Changes to an antibody Fv against a Pseudomonas DUF1652 protein

The target was a DUF1652 domain-containing protein from Pseudomonas.

Target sequence: MNKLTFPGACQMMRWHFHPLGFEASMDAPRSMVARLFDRATGETLLAIAGIPCSTVMAAHDVERIIEAVEDELEAFQPSCAIRRSA

Starting Fv, numbered sequentially along each chain: VH: EVQLVQSGAEVKKPGASVKVSCKASGYNFTFSFIHWVRQAPGQGLEWIGYIFGYRGETTYARKFQGRVTMTADTSTSTVYMELSSLRSEDTAVYYCARQRGFRPPALHYWGQGTLVTVSS VL: DVQVTQSPSSLSASVGDRVTITCRSSQSLIHPDGKNALSWYLHKPGKAPQLLIYEASNRASGVPDRFSGSGSGTDFTLTISSLQPEDFATYYCQQSLDWTWTFGQGTKVEIK

A model of the two together, with the target as the first chain:
């Protein structure tokens, strides 16, 4: 399918971020909130508000949202990359 | 420059356990996966399982369920694979390999391998 | 568990030959994100395996363009367009559809 509904996009993202918990909701007509959480405890690891979206998205739109969430997740956790731009 | 450096060769008797280490350098593996794969002499590659760096969540191949335990020490970026109740058919080279992030689900970086020999 | 089976188990070829290896899965490898969860690896004795292709058709970094992957669902192909001396090795397909992975039995490519 070339287009995904918002629930379908959420399912894709939930699969992508396993084993972390993932949930998302639209908090405005073209905006969403995404939350990554520890599935064992329910504790929030990362929450991002104001993500541009629509009720129908192409696969590449979902991929861009995933990349944005991953970038934010990397920013909260140390990585080997912290030293390369000195 | 991601490196996975494994512990040295082991010789074990049947019935014993072996614990192989895999130290990741050049990055923190908290939100990444370390897999274990082995190759017995004359055999193909065999997937054993993985551990996710955050809280050490694991998944094991059915064949190894009950005999393998993987653990992680995030403070040293080291993963351990322990295989118990060893048999001669467990003689193999054991590799750790890193899955880069959540996608793609593929093994981009490999350790040098650890030979485990099980003989009486 | 999802099983993958390679064909042939071995083959003999000369430098410059076009080589084709197939991998068949017991069920579709199309992931919920629409991508095929199928990778190809090269393995030489005494060395760690090397990733060649991921998501059925994407070459890993540093892999020569003579290696290509194709297929979708249950049937996949690795093609080496012009075999080089360094390509004599054993090749494995590997499914990563769910959280339990499996390798094919391997295909040994030998010099004729």
């Amino acid at each position: 399918m070339n287009k995904l509904t918002f629930p379908g996009a959420c399912q894709m993202m939930r699969w992508h971020f396993h084993p972390l918990g993932f949930e998302a909701s639209m908090d405005a007509p073209r905006s969403m909130v995404a939350r990554l959480f520890d599935r064992a405890t329910g504790e929030t690891l990362l929450a991002i508000a104001g993500i541009p979206c629509s009720t129908v998205m192409a696969a590449h739109d979902v991929e861009r949202i995933i990349e944005a969430v991953e970038d934010e997740l990397e920013a909260f956790q140390p990585s080997c990359a912290i030293r390369r731009s000195a | 420059e991601v490196q996975l450096v494994q512990s040295g060769a082991e010789v074990k008797k049947p019935g014993a356990s072996v614990k192989v280490s895999c130290k990741a350098s050049g990055y923190n593996f908290t939100f990444s996966f370390i897999h274990w794969v082995r190759q017995a002499p004359g055999q193909g590659l065999e997937w054993i399982g993985y551990i996710f760096g955050y809280r050490g969540e694991t998944t094991y191949a059915r064949k190894f369920q009950g005999r393998v335990t993987m653990t992680a020490d995030t403070s040293t970026s080291t993963v351990y694979m322990e295989l118990s109740s060893l048999r001669s058919e467990d003689t193999a080279v054991y590799y750790c390999a890193r899955q880069r992030g959540f996608r793609p689900p593929a093994l981009h970086y490999w350790g040098q391998g650890t030979l485990v020999t099980v003989s009486s | 568990d999802v099983q993958v089976t390679q064909s042939p188990s071995s083959l003999s070829a000369s430098v410059g030959d076009r080589v084709t290896i197939t991998c068949r899965s017991s069920q579709s490898l199309i992931h919920p994100d629409g991508k095929n969860a199928l990778s190809w690896y090269l393995h030489k004795p005494g060395k760690a395996p090397q990733l060649l292709i991921y998501e059925a058709s994407n070459r890993a970094s540093g892999v020569p363009d003579r290696f290509s992957g194709s297929g979708s669902g249950t049937d996949f192909t690795l093609t080496i367009s012009s075999l080089q001396p360094e390509d004599f090795a054993t090749y494995y397909c590997q499914q990563s559809l769910d959280w339990t992975w499996t390798f094919g039995q391997g295909t040994k490519v030998e010099i004729k």

All structures and binding outcomes below were predicted by computation rather than measured.

Candidate 1. With heavy-chain E57→T and F102→P, predicted binding came out far weaker than for the parent, the starting design. Heavy-chain F102, in CDR-H3, had rested against target H16, F17, L20 and L73, while heavy-chain E57, in CDR-H2, had touched target P19 and formed a salt bridge with target R39. The candidate could not be placed reliably. Proline may have left the largely nonpolar patch unfilled or distorted the loop, but neither change was isolated.

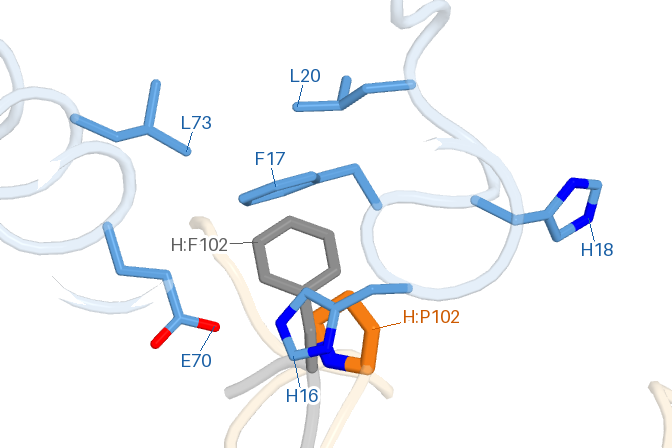
Heavy-chain F102→P laid onto the parent's pose, with the old side chain gray, the new one orange and target H16, F17, L20 and L73 blue. Each close-up shows one of several predicted models, with close polar atoms joined by dashes; only those that persist from model to model count as bonds in the text.

Candidate 2. Introducing heavy-chain F31→W, F102→N and R103→K decreased predicted affinity. In the parent, heavy-chain F31 of CDR-H1 lay against target L20, L73 and Q77, and heavy-chain R103 hydrogen-bonded to target H16. No dependable structure emerged, so the loss of the CDR-H3 phenyl ring to a small polar group was only one possible cause.

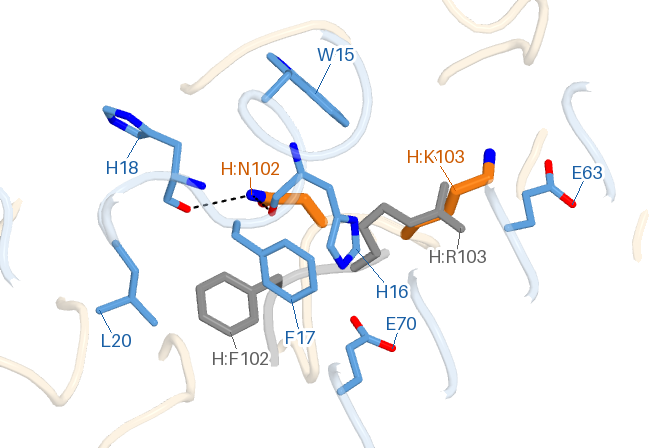
Heavy-chain F102→N and R103→K near target W15, H16, F17 and L20.

Candidate 3. The heavy-chain F102→I variant showed poorer predicted binding. Its position on the target was uncertain, but this single change suggested that hydrophobicity alone was not enough. A flat aromatic ring probably fitted against target H16 and F17 better than a smaller, branched side chain.

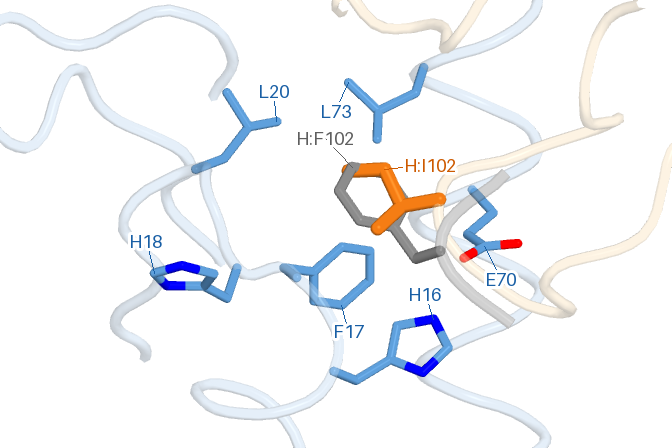
Heavy-chain F102→I beside target H16, F17, L20 and L73.

Candidate 4. Once heavy-chain Y27→F, R55→G and R103→G were introduced, the Fv became a weaker binder in the model. Heavy-chain Y27 had made no lasting contact, whereas heavy-chain R55 had formed a salt bridge with target D38. The new geometry was unresolved, but glycines could replace neither that charge pair nor the side-chain packing against target H16, and may also have loosened the loops.

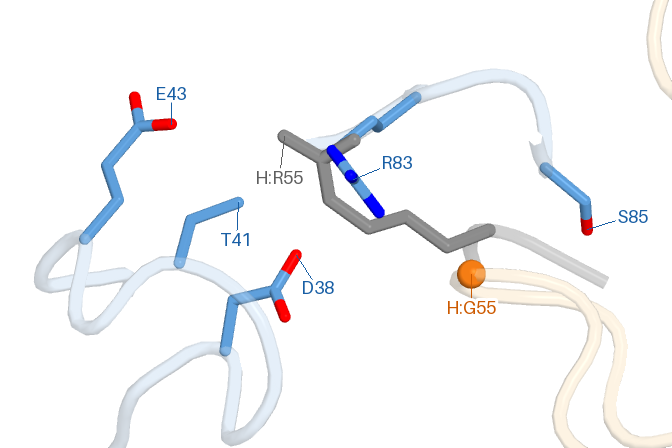
Heavy-chain R55→G near target D38, T41 and E43.

Candidate 5. The predicted consequence of light-chain H31→Q was strengthened binding. This CDR-L1 position lay against target W15 both before and after the change. The new contacts appeared nearby: light-chain D33 met target M12, heavy-chain F102 reached target H18, and heavy-chain R103 hydrogen-bonded to the backbone of target W15. The more flexible glutamine may have let the neighbouring loops settle. This candidate became the parent.

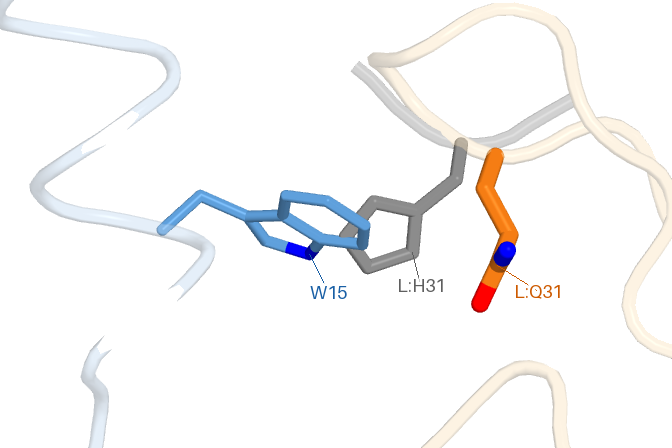
Light-chain H31→Q beside target W15.

Candidate 6. With heavy-chain F31→W and F102→K plus light-chain W99→Q, computed binding came out weaker than for the parent. Heavy-chain K102 kept only target H16 from the phenylalanine's broad footprint, and light-chain Q99, in CDR-L3, lost touch with target H18. The Fv shifted, and heavy-chain R103 lost its bond to target W15. Heavy-chain W31 reached target F17 and heavy-chain R98 gained a salt bridge with target E74, but these apparently did not compensate.

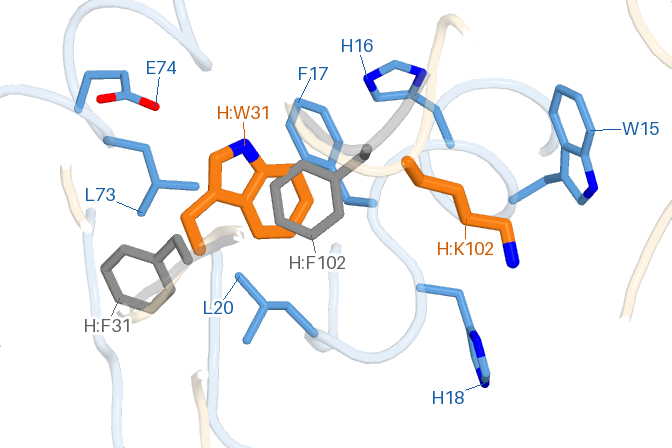
Heavy-chain F102→K and F31→W among target H16, F17, L20, L73 and E74.

Candidate 7. Introducing heavy-chain F31→D greatly decreased predicted affinity. The phenylalanine had covered target L20 and L73, and no trustworthy arrangement was found for the aspartate. Burying a charge against leucines strips it of water without supplying a partner, a likely reason for the drop.

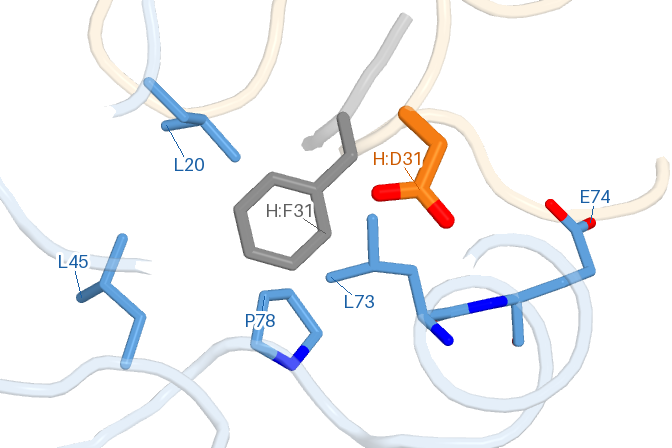
Heavy-chain F31→D laid onto the parent's pose, near target L20, L45, L73 and E74.

Candidate 8. The heavy-chain Y54→W variant showed essentially unchanged predicted binding. Like the tyrosine, this CDR-H2 tryptophan hydrogen-bonded to target D38 and leaned on target L45, but it exchanged packing against target L20 and D38 for target F76. The Fv moved, bringing heavy-chain F31 against target L45. Gains and losses seemed to cancel, and the parent was kept.

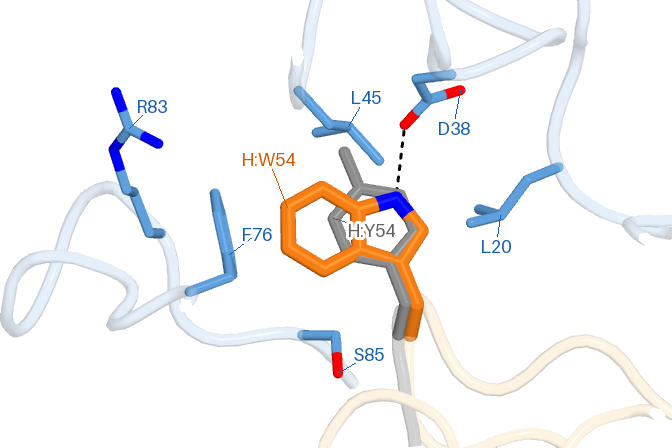
Heavy-chain Y54→W with target L20, D38, L45 and F76.

Candidate 9. Once heavy-chain F33→Y was introduced, the Fv was predicted to bind neither more tightly nor more weakly. The CDR-H1 ring stayed on target P19 and gained a hydrogen bond to the backbone of target H18, while heavy-chain F102 lost contact with that histidine. The new bond may have done little more than replace one to water. The change was not retained.

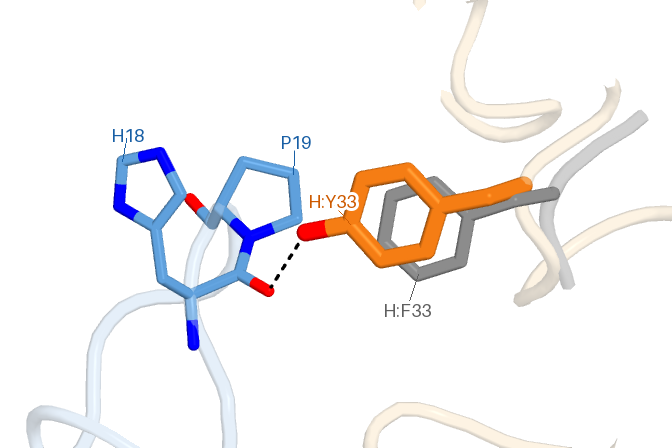
Heavy-chain F33→Y beside target H18 and P19.

Candidate 10. The consequence of heavy-chain N28→F and Y54→N with light-chain W99→Y was roughly preserved binding in the model. Heavy-chain position 28, in CDR-H1, traded hydrogen bonds with target L73 and E74 for packing against target P78 and C80. Heavy-chain N54 kept target L20 but lost target D38 and L45, while light-chain Y99 still met target H18. Opposing effects could have been hidden in this combination, and the parent stayed.

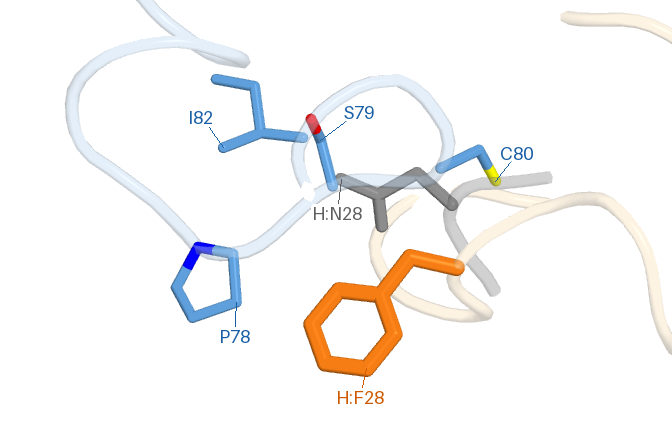
Heavy-chain N28→F near target P78, C80 and I82, with the parent laid onto the new pose.

Candidate 11. With heavy-chain N28→L, predicted binding came out about equal to the parent's. Leucine gave up the asparagine's hydrogen bonds and only grazed target C80, A81 and I82. As the Fv shifted, heavy-chain F31 met target Q77 and heavy-chain R55 stopped packing against target D38. The lost bonds thus appeared dispensable, though the change was not carried forward.

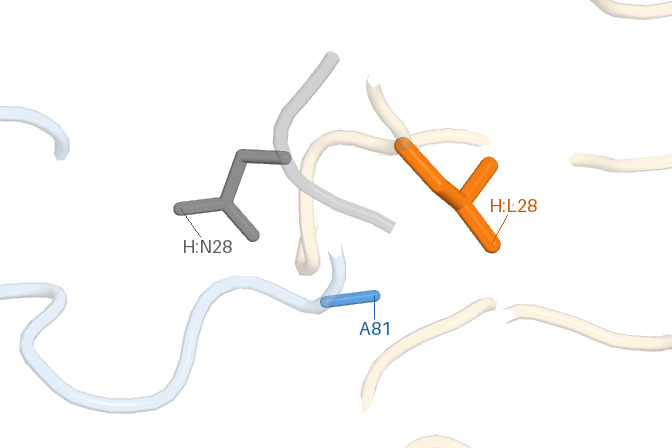
Heavy-chain N28→L near target A81, with the parent laid onto the new pose.

Candidate 12. Introducing heavy-chain F52→Y and R103→V decreased computed affinity. Heavy-chain Y52, in CDR-H2, preserved the contacts with target P19 and L20. Heavy-chain V103 still touched target W15 and H16 but lacked the arginine's hydrogen bond to the target backbone. That loss was a plausible cause, although a penalty for the tyrosine's added hydroxyl could not be excluded.

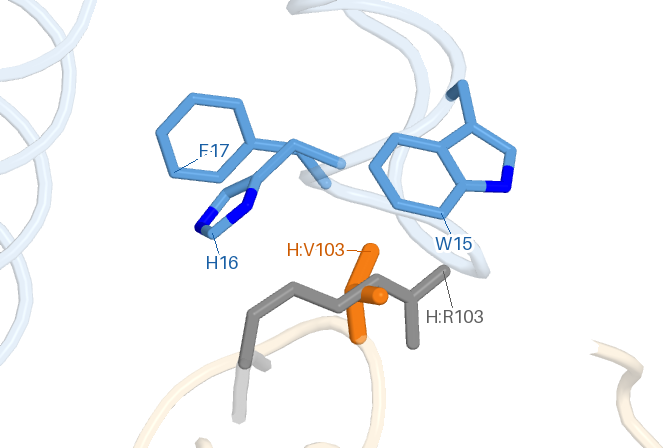
Heavy-chain R103→V beside target W15, H16 and F17.

Candidate 13. The variant with heavy-chain F31→L, F33→L and R103→N showed much poorer predicted binding. It had no reliable placement, so its contacts were unknown. The leucines may have covered target P19, L20 and L73 less fully than the rings had, and asparagine may have been too short to reach the backbone of target W15.

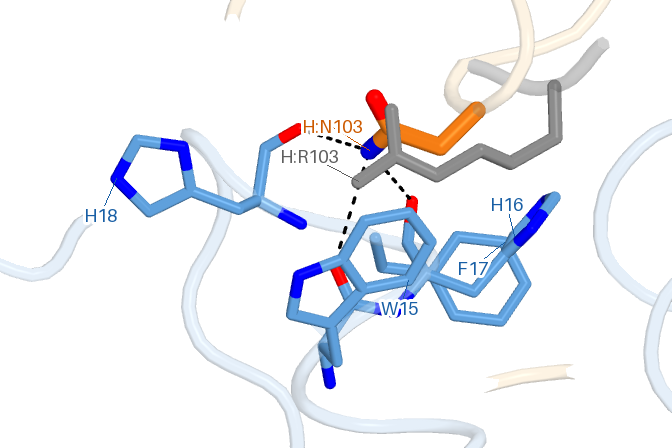
Heavy-chain R103→N near target W15, H16, F17 and H18.

Candidate 14. Once heavy-chain F52→N, E57→D and F102→D were introduced, the Fv became a far weaker binder in the prediction. Again the complex was poorly defined. The parent's rings had covered target P19, L20 and the patch around target F17, surfaces probably ill suited to short polar or charged side chains.

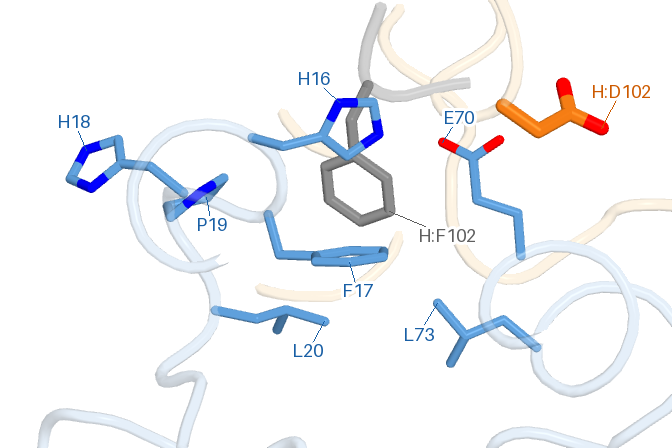
Heavy-chain F102→D laid onto the parent's pose, among target H16, F17, L20, E70 and L73.

Candidate 15. The modelled consequence of light-chain N58→T and W101→L was stronger binding. Neither position, in CDR-L2 and CDR-L3 respectively, touched the target consistently before or after. Heavy-chain F102 lost target H18 but gained packing against target E70 and a hydrogen bond to it through its own backbone. The effect was presumably indirect, and the contacts did not clearly explain it. Both changes passed into the parent.

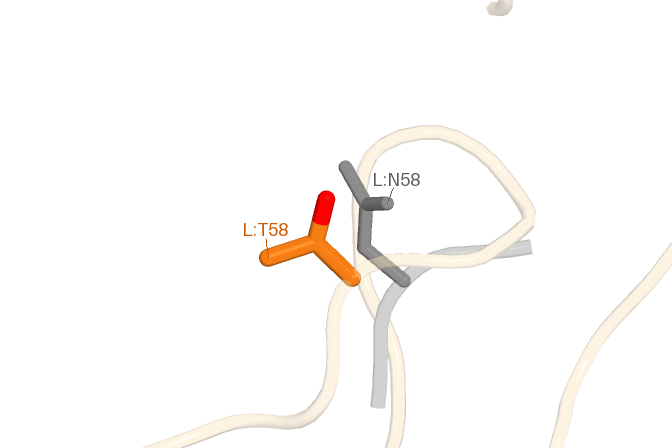
Light-chain N58→T, with no target residue close enough to be drawn.

Candidate 16. With heavy-chain F31→W and E57→I plus light-chain D33→N, predicted binding came out stronger than for the parent. Heavy-chain W31 kept the parent's contacts with target L20, L45, L73 and F76, added target P78, and hydrogen-bonded to the backbone of target L73 and F76. Heavy-chain I57 stayed on target P19, and light-chain N33 on target M12 and W15. Elsewhere, heavy-chain Y54 gained target L20, while heavy-chain N28 lost hydrogen bonds to target L73, E74 and F76. Tryptophan's larger ring and NH donor may have helped, as may the removal of charges beside nonpolar residues. No change was isolated, and all three were kept.

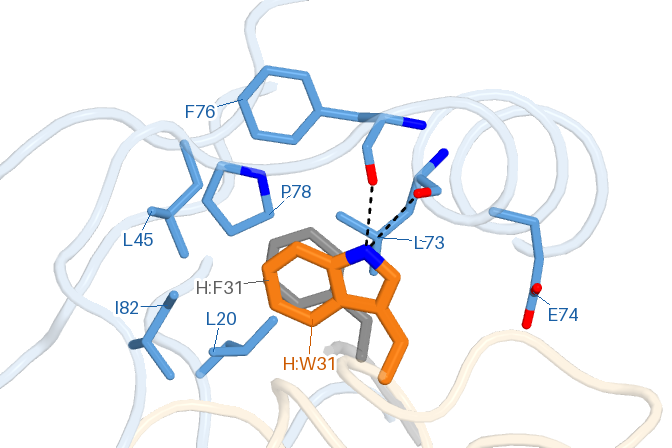
Heavy-chain F31→W among target L20, L45, L73, F76 and P78.

Candidate 16 was the best design overall, with far stronger predicted binding than the start and a confidently modelled interface. It carried heavy-chain F31→W and E57→I and light-chain H31→Q, D33→N, N58→T and W101→L.

Final Fv: VH: EVQLVQSGAEVKKPGASVKVSCKASGYNFTWSFIHWVRQAPGQGLEWIGYIFGYRGITTYARKFQGRVTMTADTSTSTVYMELSSLRSEDTAVYYCARQRGFRPPALHYWGQGTLVTVSS VL: DVQVTQSPSSLSASVGDRVTITCRSSQSLIQPNGKNALSWYLHKPGKAPQLLIYEASTRASGVPDRFSGSGSGTDFTLTISSLQPEDFATYYCQQSLDWTLTFGQGTKVEIK

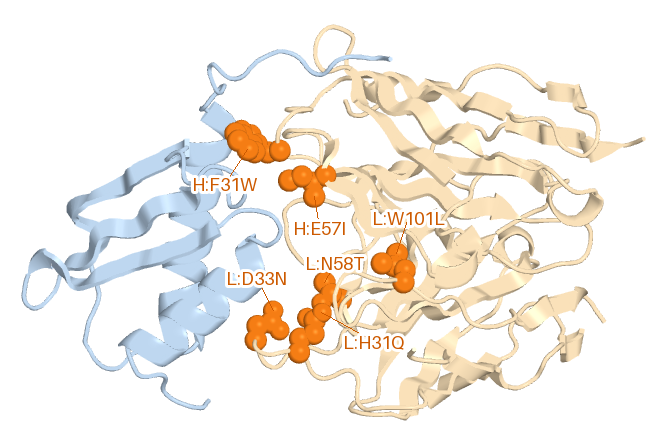
The final complex, with the target pale blue, the Fv pale orange and the side chains that differ from the start as orange spheres.

The predictions favored aromatic rings over the largely nonpolar surface around target F17, P19, L20 and L73. The clearest cases were heavy-chain F102, where even isoleucine fell short, and heavy-chain position 31, which accommodated phenylalanine or, with heavy-chain F102 intact, tryptophan. Heavy-chain F33 and F52 covered target P19, the former tolerating tyrosine, and heavy-chain position 54 accepted either tyrosine or tryptophan as a hydrogen-bond partner for target D38.

Around that core, the favored design kept heavy-chain R103 along target W15 and H16, with salt bridges from heavy-chain R55 to target D38 and from light-chain K35 to target E63. Light-chain Q31, P32, N33 and W99 gave target W15 uncharged neighbours, with glutamine preferred to histidine at the first of these positions. The predictions argued against aspartate at heavy-chain position 31 and against giving up the ring of heavy-chain F102. They also disfavored every candidate that replaced heavy-chain R103, although that residue was never changed alone.